Gar1 is a protein of the H/ACA RNA-protein complex, which converts uridine in RNA to pseudouridine. The target here comes from the Methanococcaceae, and the binder is a nanobody, numbered sequentially along its chain.

Target sequence: MGVIILKKVKLLHRTPKGKLIGITSVQPQINSFVFFKDGKKKIGKIYDIFGPANKPYVKIIPLNDSTAESALKSQEAYISNEDKKRRNKRDSGKRFGKK

Starting nanobody: QVQLQESGGGLVQAGGSLTLSCAVSGLISSVQAVGWFRQAPGKEREFVAAITLVVGFAYYTDSVKGRFTISRDNAKNTVFLQMNSLKPEDTAVYYCAAIQGDNDEIVIRPNGFGYWGQGTQVTVSS

Modelled complex:
Amino acid sequence: MGVIILKKVKLLHRTPKGKLIGITSVQPQINSFVFFKDGKKKIGKIYDIFGPANKPYVKIIPLNDSTAESALKSQEAYISNEDKKRRNKRDSGKRFGKK
Amino acid sequence: QVQLQESGGGLVQAGGSLTLSCAVSGLISSVQAVGWFRQAPGKEREFVAAITLVVGFAYYTDSVKGRFTISRDNAKNTVFLQMNSLKPEDTAVYYCAAIQGDNDEIVIRPNGFGYWGQGTQVTVSS
């Protein structure tokens, strides 16, 4: 197994175009998936990162509006990163626990 | 510190099922993840599955995907490994192990498990 990294993000609000804004204490990667606390349901993926390096803001493309609203209600989510150095390799089946 | 105790091992026929339990005690609030490893005679210990306790993310080695399920019961501080469709190749001593840390960043890697149980034997007969 490779190295698995999960980073906590606090969800703050939505943008006018429907993306989620969150804040984290650990720098995530663009295109990482964001999950609900249960670890099974996806919220969306990291689209952009901005702000201070030690407290970055993240802009998230949610799966849909209903998911985005549910995510804001839960307030906490988790960003999953792939730690392997093969990011240029095709990854047609990136999944967490197949659940 | 953190203490781990496995139970539920035994002898089972190929194709059968078995549930292992890992009871976690001590400084439980600091435990980020619990995993299962196994060691067959003459082989190196290998990763089987892990679950994050606060978040519930589960990860599996390829050879057990679709057959094994890791789960948790945080009220009982127990992690389970449900093993279905068992094969003779699954015969091993199974260990539970824990990663300690805070929950802002959870890092799961094989050499990051710092607390270990004593192991429980699983034997799958053909």

The site on Gar1 combines strand residues I4 to K8, F35 and Y78 with loop residues M1 to V3, S25, V26 and F36 to G39. The nanobody's CDR3 runs alongside the first strand, with its D104, I106 and I108 making backbone hydrogen bonds to Gar1's K8, L6 and I4. Its CDR2 covers the neighbouring patch around Gar1's F35 and Y78, and its framework residue F47 rests on Gar1's M1.

All the structures and binding effects that follow are computed, and none has been measured. Every mutation is in the nanobody, and each mutant is built on and compared with the best design so far.

What does F57I/E105F do to the starting design? It is expected to hurt badly. In CDR2, F57 lay against Gar1's L6, F35, G39 and Y78, while E105 in CDR3 lay against Gar1's I5, K7 and V26. The mutant has no reliable pose. Losing a broad ring could be responsible, as could losing an acid beside a lysine.

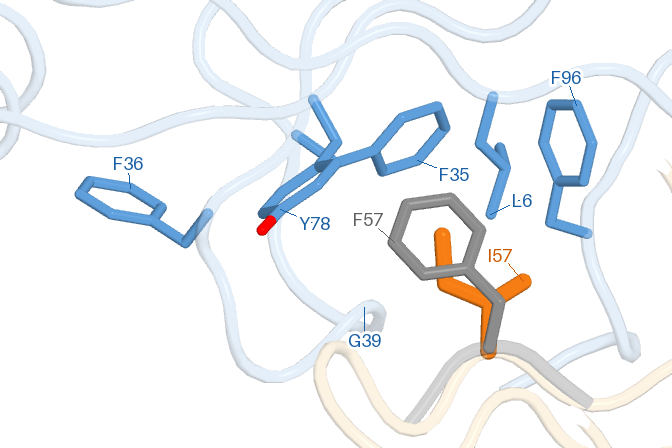
F57I overlaid on the earlier pose near Gar1's L6, F35 and Y78, with the old side chain gray, the new one orange and target residues blue. Only one of the repeated predictions is pictured each time, with dashes for its possible hydrogen bonds; the description keeps to bonds found in a majority of the models.

What if F57I comes with N103I instead? This is also predicted to be strongly deleterious, with no dependable pose. N103 in CDR3 only grazed Gar1's K8 and Y78, so suspicion falls on the shared F57I, though it is never tried alone.

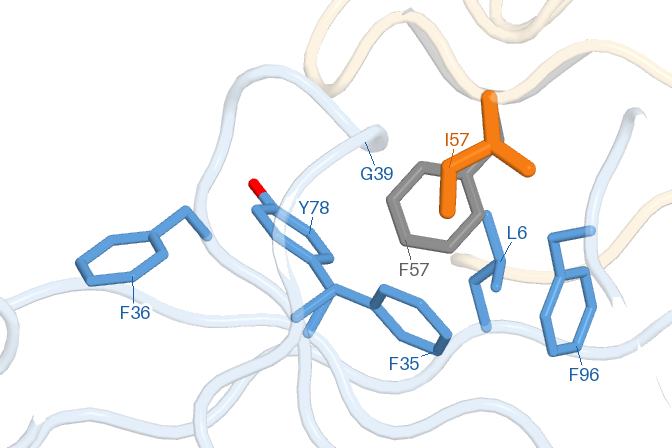
F57I overlaid on the earlier pose, with Gar1's L6, F35, G39 and Y78.

How does V55Q/F57Y fare? It underperforms by a wide margin in silico and cannot be placed confidently. Tyrosine keeps the ring but adds a hydroxyl at a largely nonpolar patch. Glutamine puts a longer, polar group where CDR2's V55 touched Gar1's K37 and Y78. Either may fit poorly.

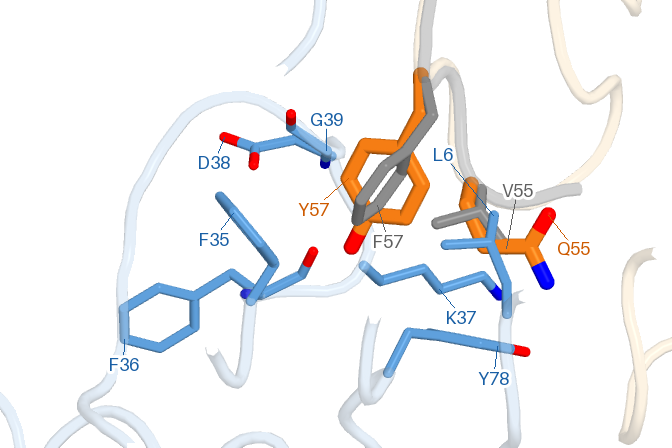
V55Q/F57Y overlaid on the earlier pose, near Gar1's F35, K37 and Y78.

What about A58T/D104N? The pair is expected to help and is carried forward. CDR2 position 58 makes no lasting target contact before or after. N104 keeps the backbone hydrogen bond to Gar1's K8 but gives up aspartate's salt bridge to it. That charge pair seems dispensable, although the contacts don't explain the gain.

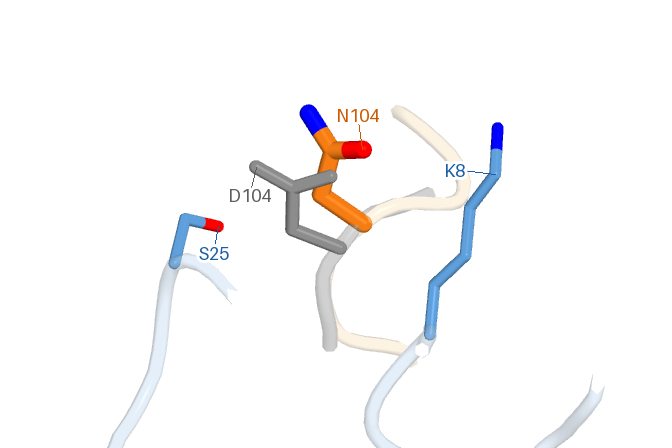
D104N beside Gar1's K8 and S25.

Where does Q32V/P110N lead? To a large predicted benefit, making this the best design so far. Position 32 in CDR1 has no consistent contact, and N110 in CDR3 merely brushes Gar1's M1, where proline sat snugly. Elsewhere, the nanobody's V55 trades packing on Gar1's K37 for a backbone hydrogen bond with D38. The loops may be settling differently, but neither mutation can be credited alone.

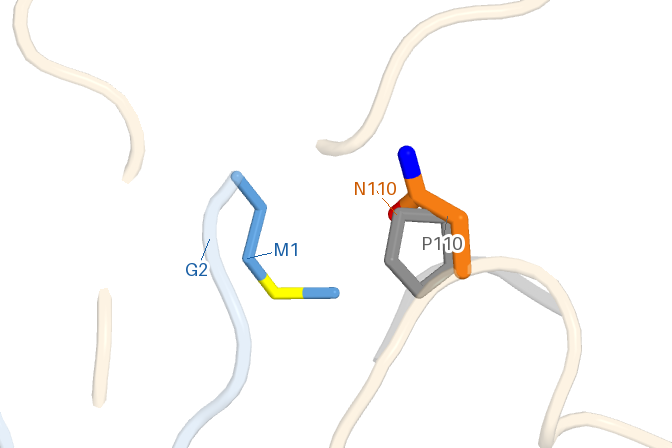
P110N beside Gar1's M1 and G2.

How does N104Q/R109N compare? It underperforms in silico. Q104 keeps the backbone bond to Gar1's K8 and adds a hydrogen bond to S25, and N109 in CDR3 packs against Gar1's V3 as arginine did. However, the nanobody's V55 loses its bond to Gar1's D38, which may offset the new one.

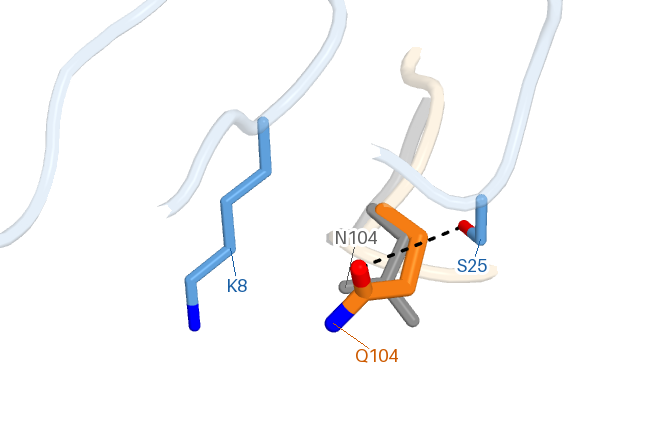
N104Q with Gar1's K8 and S25.

What happens with V55F/V107W? The predicted effect is severely deleterious. V55 lay against Gar1's L6 and Y78, and CDR3's V107 lightly touched Gar1's V3, I4 and I5. The mutant adopts another pose, with F55 on Gar1's P16 and W107 against its H13, T15, P16 and K59. The original arrangement may lack room for both rings.

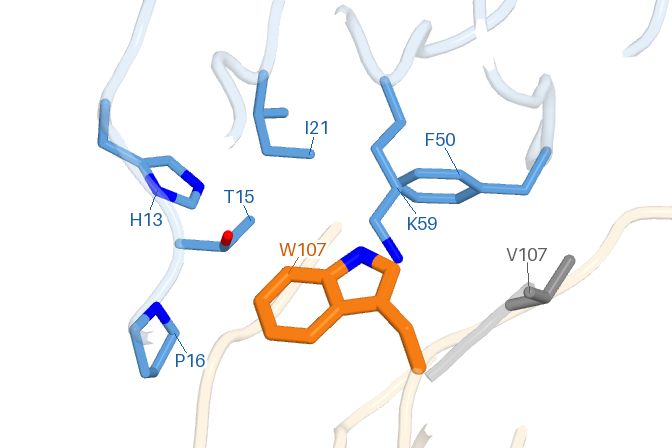
V107W near Gar1's H13, T15, P16 and K59, with the old binder overlaid on the new pose.

And N104T/I106W? These mutations are expected to hurt greatly, and no trustworthy pose emerges. Both replaced residues made backbone bonds to the target strand, at K8 and L6 respectively, and I106 also packed against that leucine. A branched threonine or a bulky tryptophan could disturb the pairing.

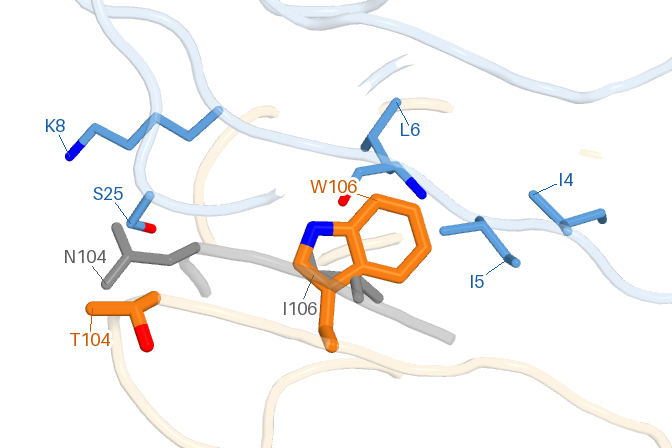
N104T/I106W overlaid on the earlier pose, along Gar1's I4, I5, L6 and K8.

What comes of F57V/V107R? It falls far behind in silico, without a settled pose. Valine probably cannot cover what F57 did, a surface that here spans Gar1's L6, F35, K37 to G39 and Y78. Arginine, meanwhile, brings a charge toward Gar1's nonpolar V3, I4 and I5.

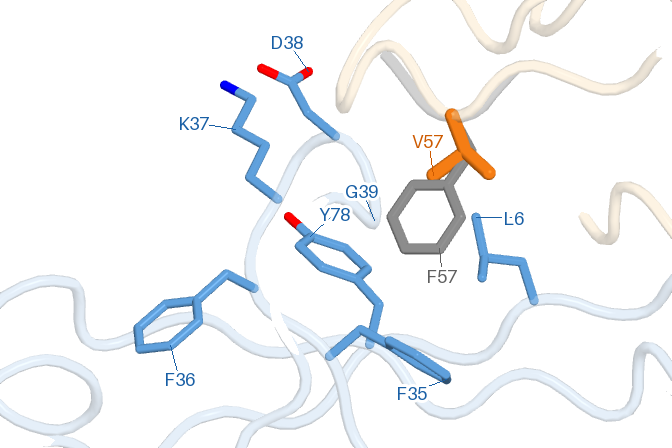
F57V overlaid on the earlier pose, among Gar1's L6, F35 and Y78.

How about N104Y/R109V? A large loss of binding is predicted. Y104 keeps the backbone bond and adds packing against Gar1's K8, while V109 still meets Gar1's V3. As with N104Q/R109N, the bond from the nanobody's V55 to Gar1's D38 disappears, but the contacts hardly explain so steep a drop.

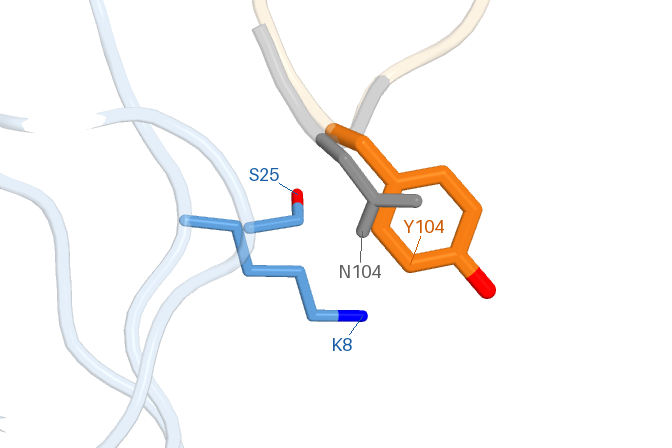
N104Y next to Gar1's K8 and S25.

What is the effect of V55H/Y59R? It is expected to be very harmful, and the model finds no convincing pose. Histidine adds bulk where V55 met Gar1's L6 and Y78. Arginine replaces a CDR2 ring that lay on Gar1's I4, and its positive charge may suit this lysine-rich target poorly.

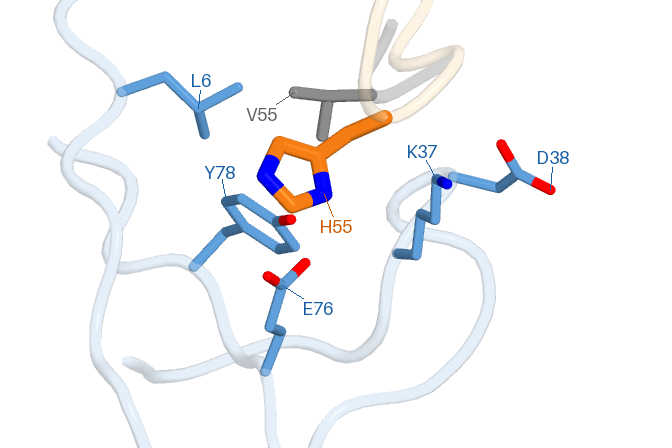
V55H overlaid on the earlier pose, near Gar1's L6, K37, D38 and Y78.

What does T52V/V55A bring? It outperforms strongly in silico and becomes the best design so far. CDR2 position 52 only skims Gar1's L6, before and after. A55 still packs on Gar1's Y78 but gives up the L6 contact and the D38 bond. The nanobody's G56 gains a backbone hydrogen bond to Gar1's K37, and its F57 stops packing on K37 and D38. A smaller residue at 55 may let the loop seat better, though T52V could contribute too.

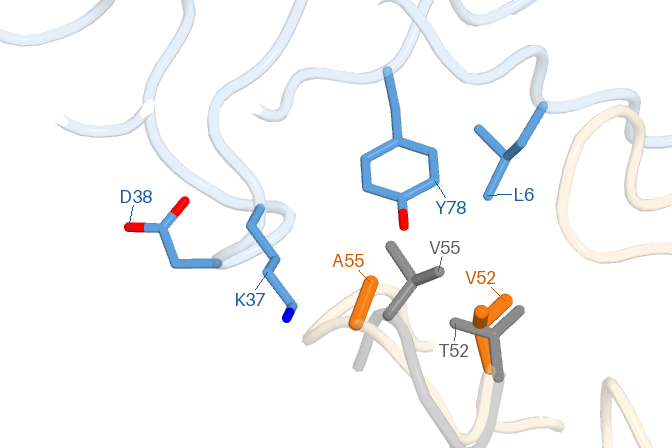
T52V/V55A with Gar1's L6, K37, D38 and Y78.

How does I106F/R109I perform? It is predicted to be highly deleterious. The pose shifts, and instead of pairing with Gar1's L6, F106 lies on the target's T15 and hydrogen bonds to K59. I109 loses the contact arginine had with Gar1's V3. As with tryptophan, a ring at 106 may be incompatible with the strand pairing.

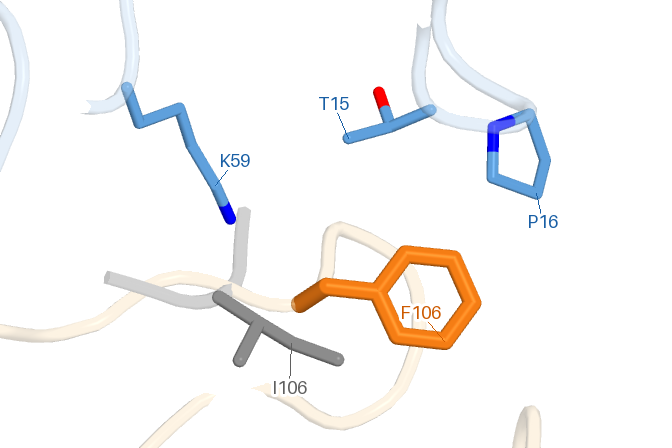
I106F near Gar1's T15, P16 and K59, with the old binder overlaid on the new pose.

What about N104F/V107Y? The mutant is expected to bind less well. F104 retains the backbone bond and packs against Gar1's K8, and Y107 presses on Gar1's I5, which valine only brushed. The added packing brings no net benefit, and the contacts don't show why.

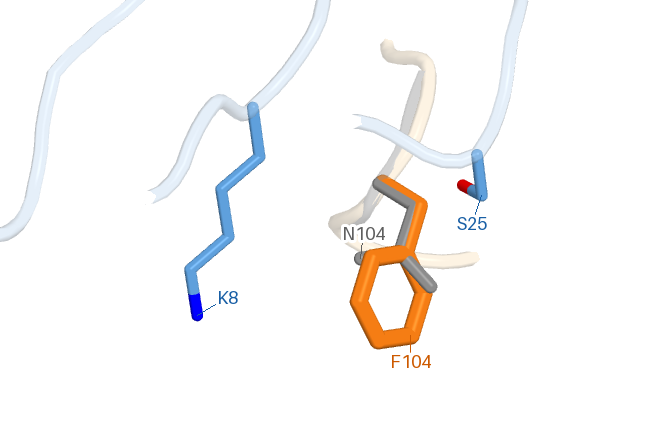
N104F beside Gar1's K8 and S25.

Does Y59A/N110H change anything? It is predicted to hurt. Alanine scarcely reaches Gar1's I4, which the tyrosine covered, while H110 sits more firmly on Gar1's M1 than asparagine did. The lost ring is a plausible cause, but the two effects are not separated.

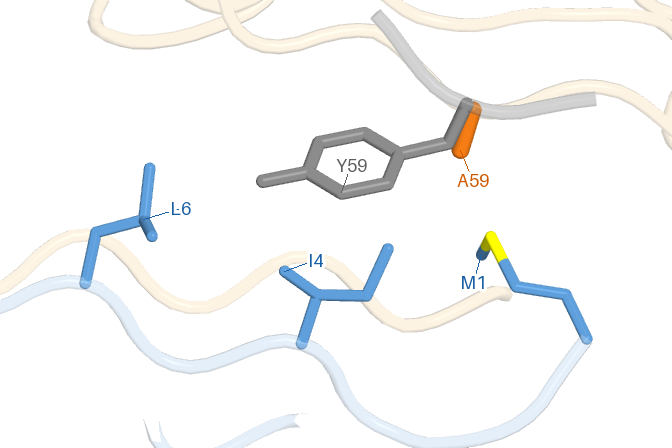
Y59A with Gar1's M1, I4 and L6.

How does V54I/Y59W turn out? It is predicted to be neutral and is not kept. In CDR2, I54 packs on Gar1's Y78, which valine only grazed. W59 keeps the contact with Gar1's I4, extends to L6 and hydrogen bonds to E82. Position 59 seems to accept a larger ring, with no evident gain.

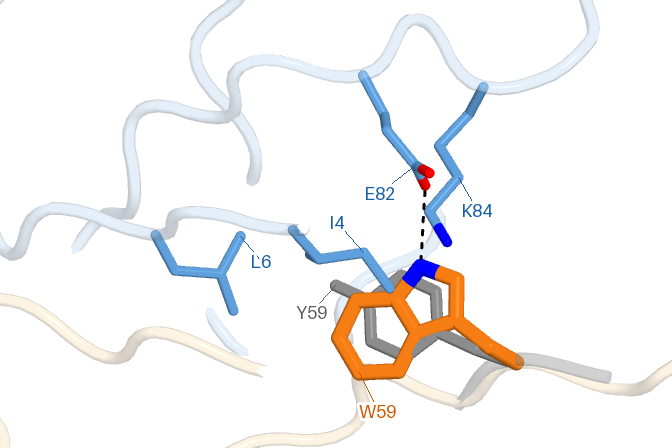
Y59W near Gar1's I4, L6, E82 and K84.

What does G56I/V107F do? It underperforms in silico. I56 keeps the backbone bond to Gar1's K37 and adds packing on D38. F107 rests on Gar1's I5, and the nanobody's V52 closes onto Gar1's L6. The contacts don't account for the loss, though replacing a flexible glycine may strain CDR2.

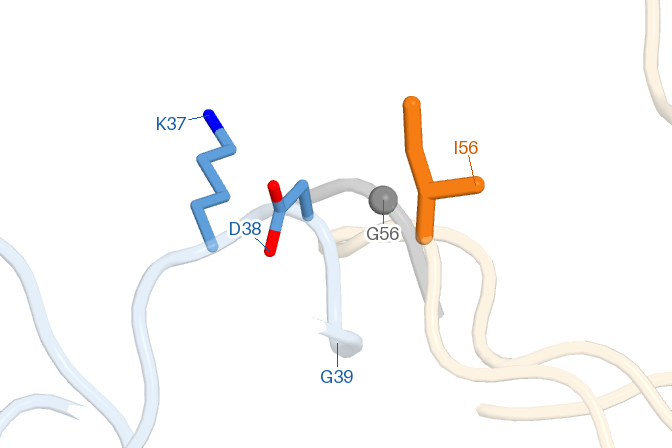
G56I beside Gar1's K37, D38 and G39.

And I108T/R109N? The pair is expected to hurt severely, leaving no reliable pose. I108 packed on Gar1's M1 and made a backbone bond with I4, while R109 lay on Gar1's V3. Two shorter polar side chains probably cover this nonpolar end of the site poorly.

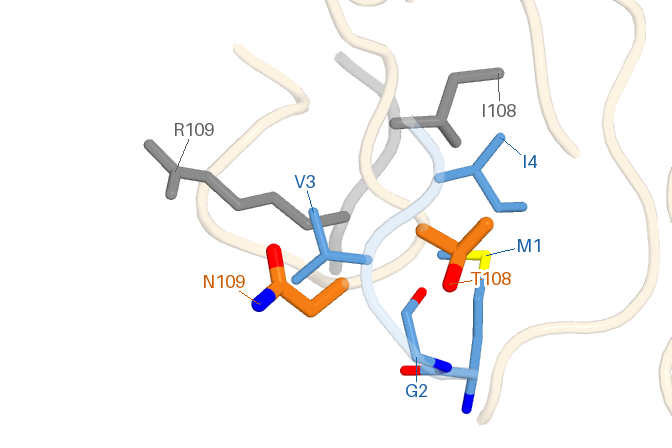
I108T/R109N overlaid on the earlier pose, along Gar1's M1 to I4.

The best design overall carries Q32V/T52V/V55A/A58T/D104N/P110N. It far outperforms the start in silico, and its interface is predicted with confidence.

Final nanobody: QVQLQESGGGLVQAGGSLTLSCAVSGLISSVVAVGWFRQAPGKEREFVAAIVLVAGFTYYTDSVKGRFTISRDNAKNTVFLQMNSLKPEDTAVYYCAAIQGDNNEIVIRNNGFGYWGQGTQVTVSS

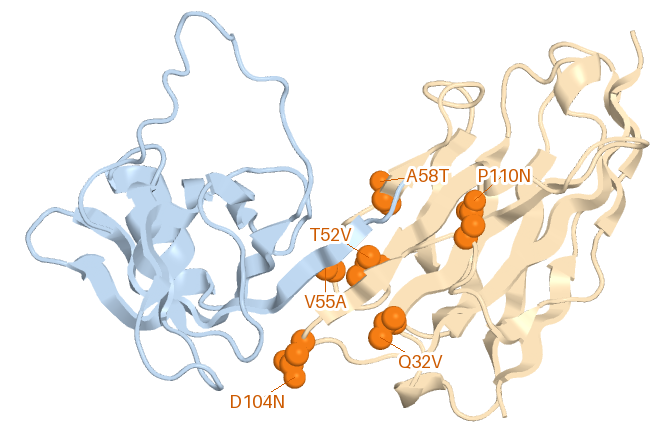
The final complex, with Gar1 pale blue, the nanobody pale orange and side chains that differ from the start as orange spheres.

So what does Gar1 want from a binder? The predictions favor a CDR3 that pairs backbone to backbone with the target's K8, L6 and I4, using a small neutral amide at nanobody position 104 and isoleucines at 106 and 108. Between them they favor keeping E105, against Gar1's K7 and V26, and a modest valine at 107. The nanobody's R109 covers Gar1's V3, and its F47 joins I108 on Gar1's M1.

In CDR2, they favor phenylalanine at 57 against Gar1's L6, F35, G39 and Y78, and an aromatic at 59 over Gar1's I4. The loop tip does best small, with A55 on Gar1's Y78 and G56 bonded to the backbone of Gar1's K37.

The changes to avoid are larger side chains at nanobody positions 55, 56 and 107, rings at 104 and 106, and replacing F57 or R109. Because mutations always came in pairs, these preferences are inferences. Across them, extra contacts alone are a poor guide, and the predictions favor a compact fit that preserves the backbone pairing.